# Tuning a helical minibinder against a viral eIF4E

The starting design was a 66-residue minibinder that laid two helices against eukaryotic translation initiation factor 4E (eIF4E) from Florenciella sp. virus SA2. All structures and binding outcomes described here were computed, and none was measured.

Target sequence: MSNCKELKLKNNWTYYLHLHDTRQWDFESYNQIMRFNSVEHAILLNDEIHYDLIKKSMMFLMKEDIKPMWEDINNKEGGCFSFKVINKDIEQVWKEVYFHVIGSTITKQKSHYKNINGITLSPKKKFCILKIWMNDCSLKDPLIFIPIKQLTAEGCIFKKHQPEF

Starting design: MKEVEERLKKLKKRKKEIEEFFLDIIENGPLSPEVKKELREYLKRILKDFDDVIEVLKKIIKIFER

A model of the two together, with the target as the first chain:
């Protein structure tokens, strides 16, 4: 009981919401709801920001100061792994991905964790799209991630971010 | 939004319950002054963590009211 130190995450994380009906996609249209670096915040946020409560909004969790936009210098040369997750599974899948990403354990090889920039949850009518953002395109095989129940490599697409010119 | 407001009420209630529980142990428990001091500092951090998330829920409510 004596020296109770706050447990820290490896990185700071910034939580953004982008409302489904917002047509703008400039940075100002993203609602930054919290920046955090503690295990206690991570646990409380998972308990209180439930998918069912905010499903009209895209959720973005970005490492450090990385913006939730492909135009960010840390995202420009990268891409996303995209997974389709049916609504009945999304609560458990999000929880496992969320804690493994912020806890720095989502990749089988520790050295690959430096390539992860963030995660996104995008609600659709009958399912959600979960994305894992990568800072480059050198790691395109979803088997770099630890096995997560209901998240299969067969359902995964990796796409490079593309500017619209 | 009704659901986020209900979670906000439950979170505030849980914060109060935790505060009351720890203050009772701190004030009435057979603890040394050094241990009481450390536990008060820990309680402050826990309560701040609750307050930070309470403010997140309030912000979400305002975002969806727009």
């Amino acid at each position: 009981m004596s020296n109770c130190k706050e447990l820290k995450l490896k990185n700071n994380w910034t939580y953004y919401l982008h409302l489904h009906d917002t047509r703008q996609w400039d940075f100002e249209s993203y609602n930054q709801i919290m920046r955090f670096n503690s295990v206690e915040h991570a646990i409380l946020l998972n308990d209180e920001i439930h998918y069912d409560l905010i499903k009209k909004s895209m959720m973005f969790l970005m490492k450090e100061d990385i913006k939730p936009m492909w135009e960010d210098i840390n995202n420009k040369e990268g891409g996303c792994f995209s997974f389709k997750v049916i609504n009945k599974d999304i609560e458990q899948v999000w929880k496992e991905v969320y804690f493994h990403v912020i806890g720095s354990t989502i990749t089988k090889q520790k050295s690959h964790y430096k390539n992860i920039n963030g995660i996104t949850l995008s609600p659709k009518k009958k399912f959600c799209i979960l994305k894992i953002w990568m800072n480059d395109c050198s790691l395109k095989d979803p088997l770099i991630f630890i096995p997560i129940k209901q998240l299969t490599a067969e359902g995964c697409i990796f796409k490079k971010h593309q500017p619209e010119f | 939004m009704k659901e986020v407001e209900e979670r906000l009420k439950k979170l505030k209630k849980r914060k109060k319950e935790i505060e009351e529980f720890f203050l009772d142990i701190i004030e009435n428990g057979p603890l040394s002054p050094e241990v009481k001091k450390e536990l008060r500092e820990y309680l402050k951090r826990i309560l701040k963590d609750f307050d930070d998330v309470i403010e997140v829920l309030k912000k979400i409510i305002k975002i969806f009211e727009r």

Helix 2 supplied most of the interface. Its F50, V53 and V56 covered target I33, M34, L44 and L45, while its I60, I63 and F64 reached a patch including target L17, L19, I49 and I54. Binder D49 and D52 hydrogen-bonded to target H41. From helix 1, E3 and V4 touched target L53, and R7 formed a salt bridge with target E48. All mutations below are in the binder.

## The end of helix 2

The first variant, L11R + I63T + F64W, came out far behind the starting design in the prediction. Binder L11 had rested on target E48, and binder I63 and F64 had shared target L19. Threonine offers less nonpolar surface and tryptophan needs more room, so either could have disturbed that patch, but the variant had no reliable placement to confirm this.

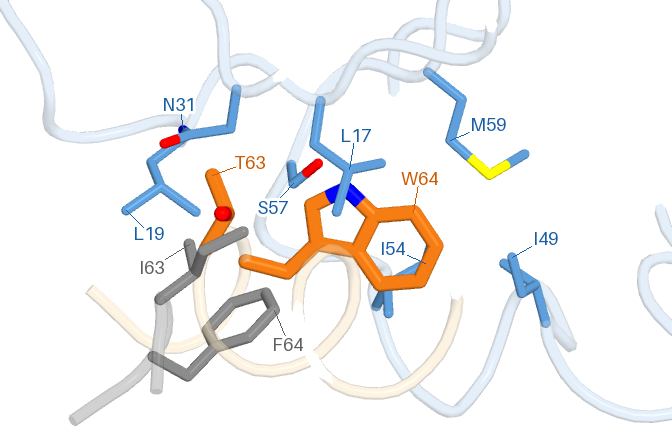
F64W and I63T laid onto the earlier design's pose near target L17, L19, N31 and I54, with old side chains gray, new ones orange and target residues blue. The close-ups each come from a single predicted structure, whose polar contacts are dashed; the text follows the consensus of the predictions, so the two can differ.

V4I + E38L + F64L left the prediction about level and was not kept. Binder I4 preserved the contact with target L53, and binder L38 settled against target M1. Leucine at position 64 only grazed the target, where phenylalanine had packed against it. Small gains and losses may have cancelled.

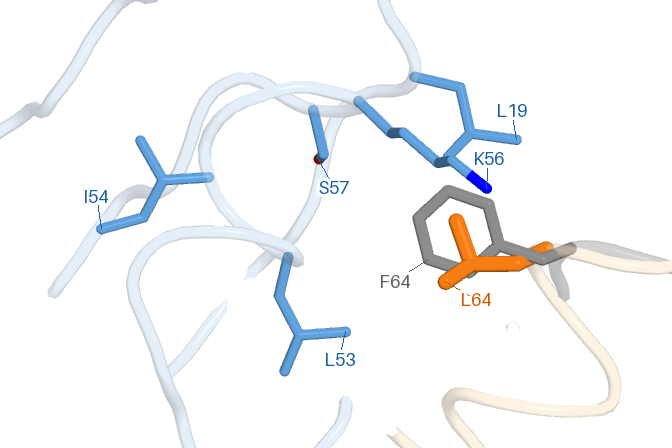
F64L beside target L19, L53, I54 and K56.

## The surface around target E48

L11I + D52N + V53A brought a large predicted loss, with no dependable bound structure. Binder D52 had hydrogen-bonded to target H41, and binder V53 had sat among target L44, L45 and E48. Removing a charge while shrinking a central nonpolar side chain plausibly weakened the middle of the interface.

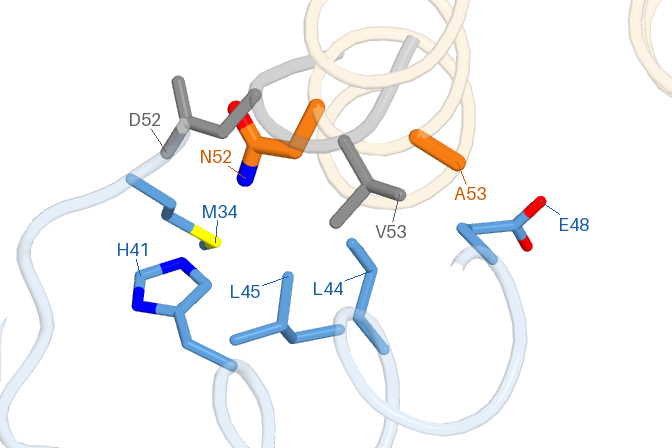
V53A and D52N near target H41, L44, L45 and E48.

With R7K + L11D + V56A, the modelled interface deteriorated. Binder R7 had engaged both target E48 and the backbone of target D47, and binder V56 had covered target I33, M34 and L45. The new contacts were uncertain, though an aspartate at position 11 might have been repelled by target E48.

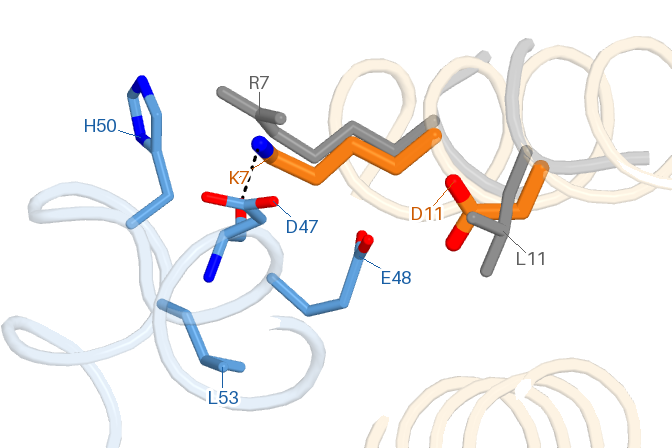
R7K and L11D near target D47, E48 and L53.

L11I + L39A + I60L also fell behind in the prediction, and its position on the target was unresolved. Binder I60 had fitted among target L17, I33 and I49, whereas binder L39 had no lasting contact. Leucine and isoleucine branch differently, so the swaps may have spoiled a fit, or alanine may have loosened the binder's own packing.

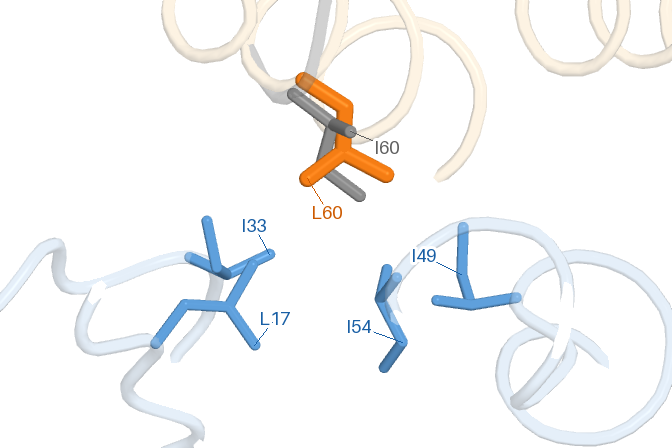
I60L among target L17, I33, I49 and I54.

A large predicted loss followed L11K + L57Y + F64M. Both original leucines had leaned on target E48, and the phenylalanine on target L19 and I54. A bulky tyrosine could have crowded the interface, but without a trustworthy pose no single mutation could be blamed.

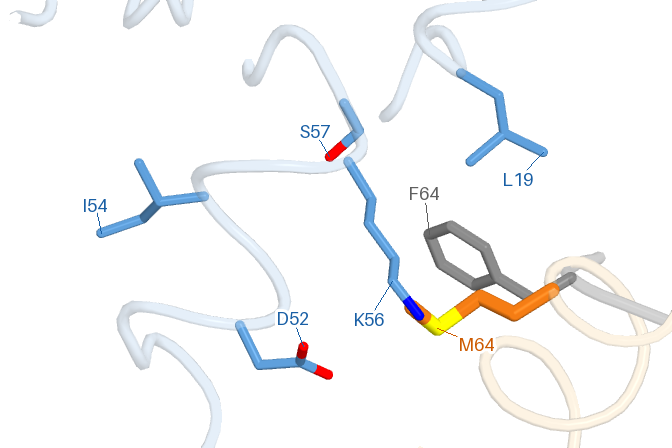
F64M near target L19, I54 and K56.

R7F + L39R + R66A came out far behind in the prediction and could not be placed with certainty. Phenylalanine can make neither the salt bridge nor the side-chain hydrogen bond of binder R7, a likely cost beside acidic target residues. Binder R66 had only brushed target N31.

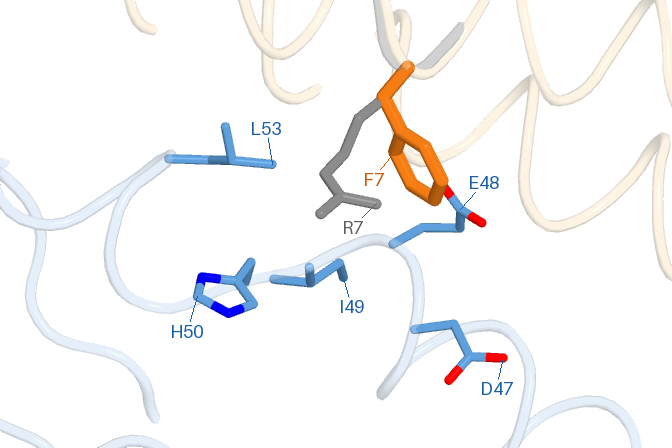
R7F laid onto the earlier design's pose near target D47, E48 and L53.

## Helix 2 from target E40 to I33

The modelled interface deteriorated sharply with L39V + D49R + V56W, leaving no clear binding arrangement. Binder D49 had lain near target E6 and E40, so arginine looked suitable by charge alone. Its length, or the bulk of tryptophan against target I33 and M34, may have outweighed any attraction.

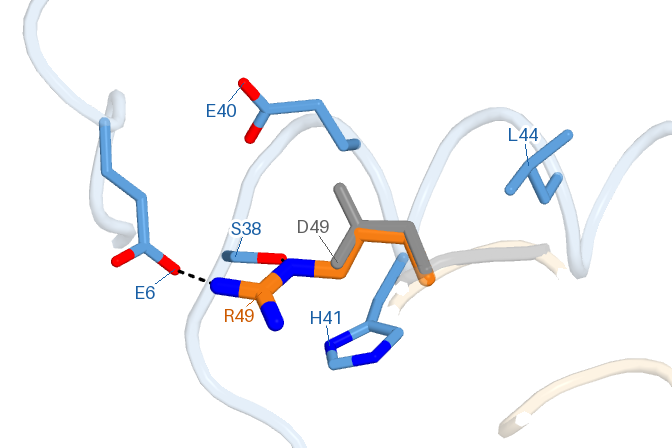
D49R near target E6, E40 and H41.

E38T + V56L + I60Y likewise gave a large predicted loss. Binder V56 and I60 had both packed against target I33, and both became larger. Overfilling that surface was a reasonable explanation, although the new contacts could not be established.

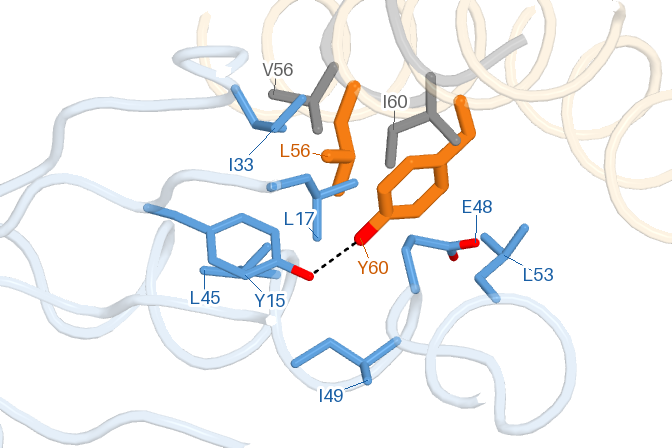
I60Y and V56L near target L17, I33, L45 and I49.

V4L + V35E + D49A came out ahead in the prediction and replaced the starting design as the best design so far. Binder A49 gave up a hydrogen bond to target H41 but packed against target E40 and H41, without aspartate's negative charge next to target E6 and E40. Relief of that repulsion probably helped, though it was not tested alone. Binder L4 still touched target L53, and binder E35 stayed clear of the target. Elsewhere, binder D52 gained packing with target M34 and H41, while binder L57 lost target E48.

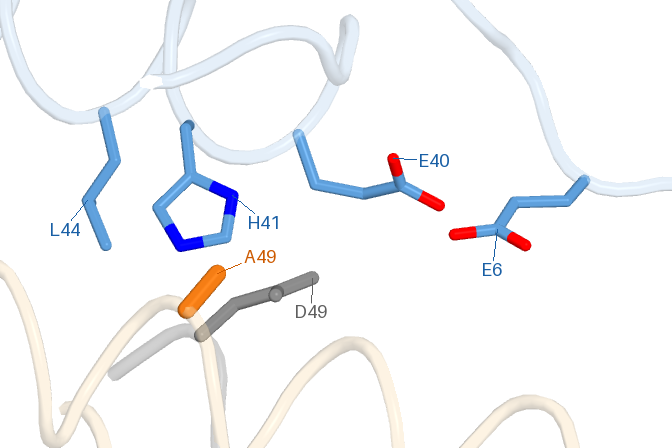
D49A beside target E6, E40, H41 and L44.

## The rim of the interface

Built on that design, R7Y + F50M + K59E produced a large predicted loss and no settled pose. It removed the arginine paired with target E48, the ring resting on target L44, and the lysine that hydrogen-bonded to the backbone of target Q32. Any of these could have mattered.

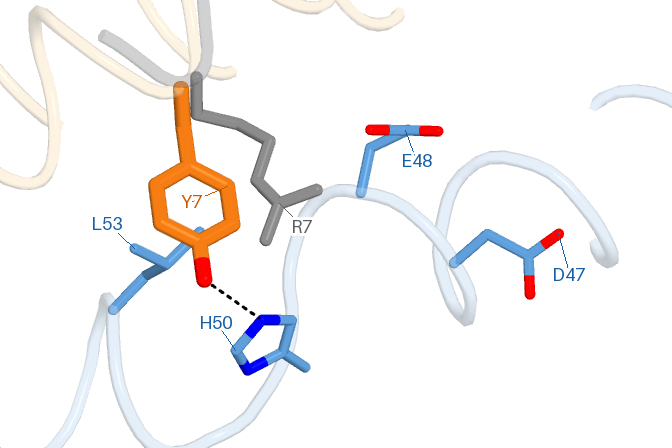
R7Y near target D47, E48, H50 and L53.

L4T + F64E + R66A came out behind in the prediction. Binder E64 made a salt bridge with target K56, but no longer covered target L19 and I54. Binder T4 lost target L53, and binder A66 lost the salt bridge that arginine had been making with target D21. The new charge pair apparently could not repay what was given up.

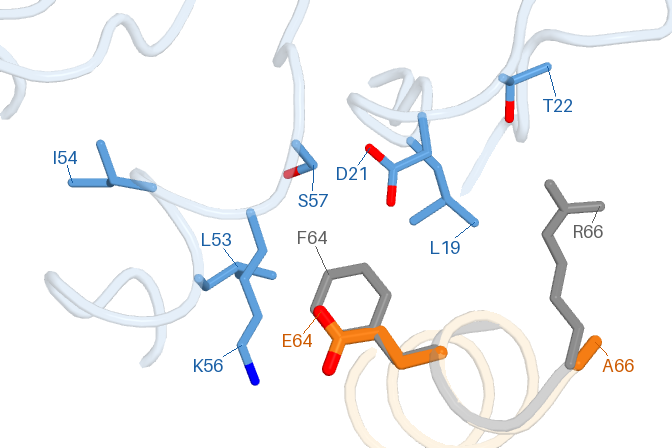
F64E and R66A near target L19, D21, I54 and K56.

## The centre, around target M34

The modelled interface improved with R14K + K37E + V56A, which became the best design so far. Binder K14 formed a salt bridge with target E48, where arginine had made no persistent contact. Binder A56 still reached target I33 and M34, and binder V53 exchanged target L45 for M34. Binder E37 stayed off the interface. The added charge pair, an easier fit at position 56, or both may explain the gain. V56A had also appeared in a losing variant, a reminder that a group's outcome does not judge each member.

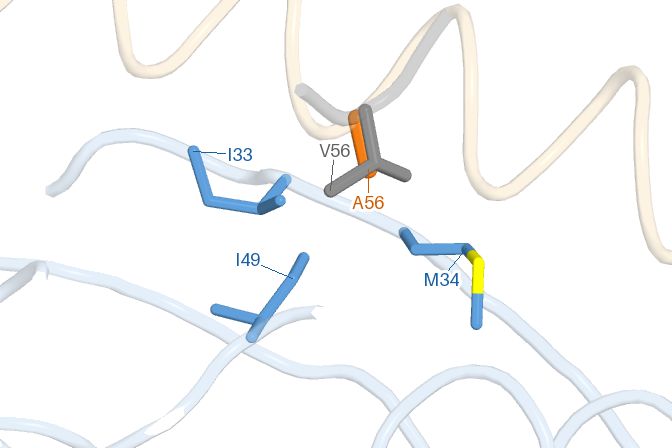
V56A beside target I33, M34 and I49.

L4M + D52E + K59S fell far behind this new design in the prediction. Binder M4 and E52 kept their respective partners, target L53 and H41, but binder S59 no longer reached target I33. Binder R45 also lost its hydrogen bond to the backbone of target K5, and binder F64 its contact with target K56. These losses may have contributed, but did not clearly account for so large a drop.

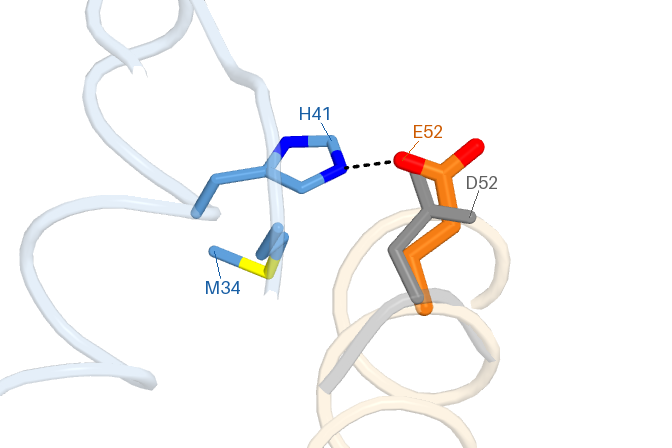
D52E beside target M34 and H41.

For R45Q + V53M + A56Y, the predicted loss was again large, and the bound geometry was unclear. Glutamine could not maintain the salt bridge from binder R45 to target E40. Methionine and tyrosine replaced small residues lying against target M34, which suggested crowding.

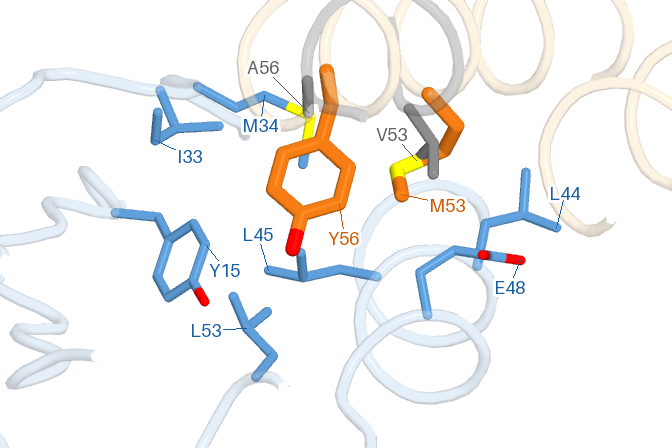
V53M and A56Y near target I33, M34, L44 and L45.

## The periphery and positions beyond it

E5Y + I18T + I25L yielded a predicted gain and was carried forward. None of these positions held a stable target contact before or after, and binder V53 and L57 lost their packing with target E48 and I49, respectively. The contacts did not explain the result; an effect on the binder's own fold was possible.

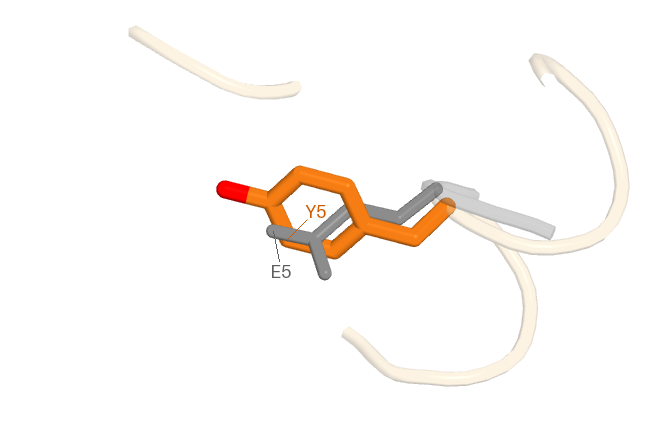
E5Y, with no target residue close enough to be drawn.

M1N + P33E + Y42F made essentially no difference to the prediction and was set aside. Binder positions 1 and 33 did not engage the target, and either ring at position 42 only skimmed target E40. Binder R7 lost its packing against target E48 without evident cost.

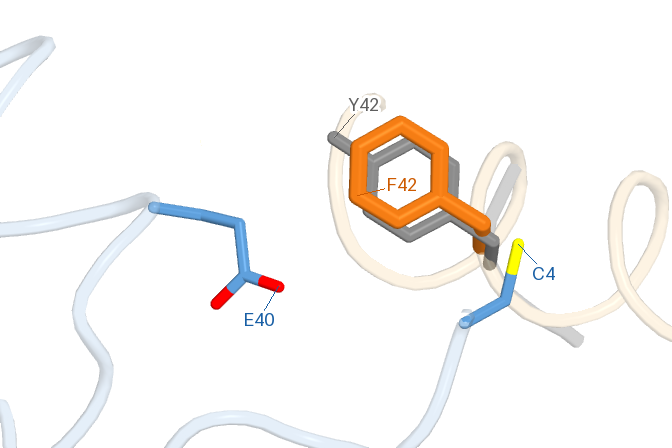
Y42F near target C4 and E40.

The modelled interface held steady with K36R + Y42F + I46L, which was also not adopted. Binder R36 remained out of contact, and binder L46 lost the contact isoleucine had made with target E40, suggesting that it contributed little.

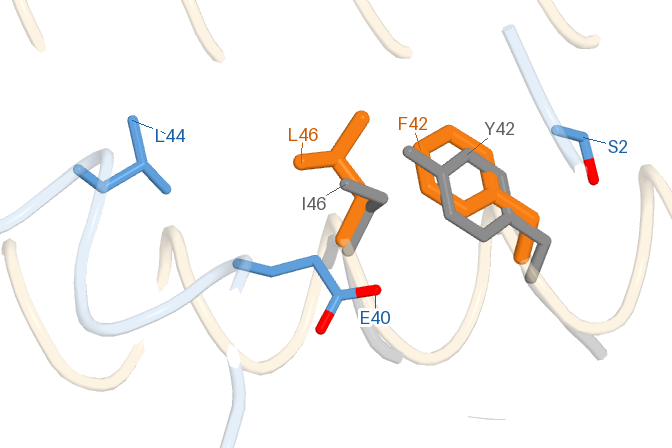
Y42F and I46L near target S2, E40 and L44.

## The interface as a whole

The best design overall combined V4L + V35E + D49A, R14K + K37E + V56A and E5Y + I18T + I25L. It came out far ahead of the start in the prediction, with a confidently modelled interface.

Final design: MKELYERLKKLKKKKKETEEFFLDLIENGPLSPEEKEELREYLKRILKAFDDVIEALKKIIKIFER

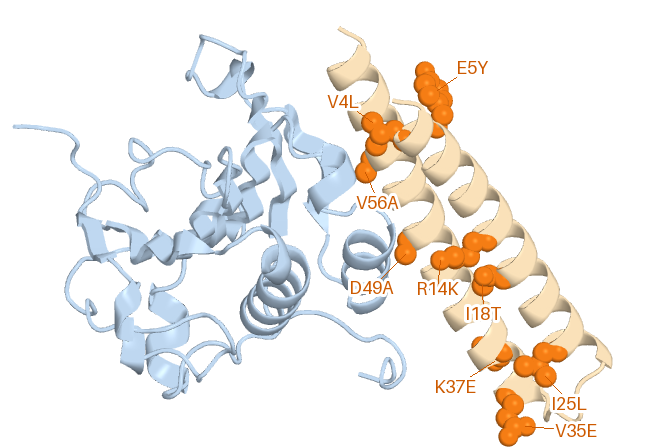
The final complex, with the target pale blue, the binder pale orange and side chains that differ from the start as orange spheres.

The predictions favored a nonpolar stripe along binder helix 2: F50 and V53 against target L44, I60 among target L17, I33, I49 and I54, and I63 and F64 over target L19. Alanine suited binder positions 49 and 56. Around that stripe, they favored matched polar partners: binder R7 and K14 with target E48, binder R45 with target E40, binder D52 with target H41, and binder K59 with the backbone of target Q32.

Because mutations came in groups, these preferences remain inferences. The predictions argued against acidic side chains facing target E40 or E48, added bulk at binder positions 53, 56 and 60, a charged residue at 64, and giving up binder R7, L11 or K59.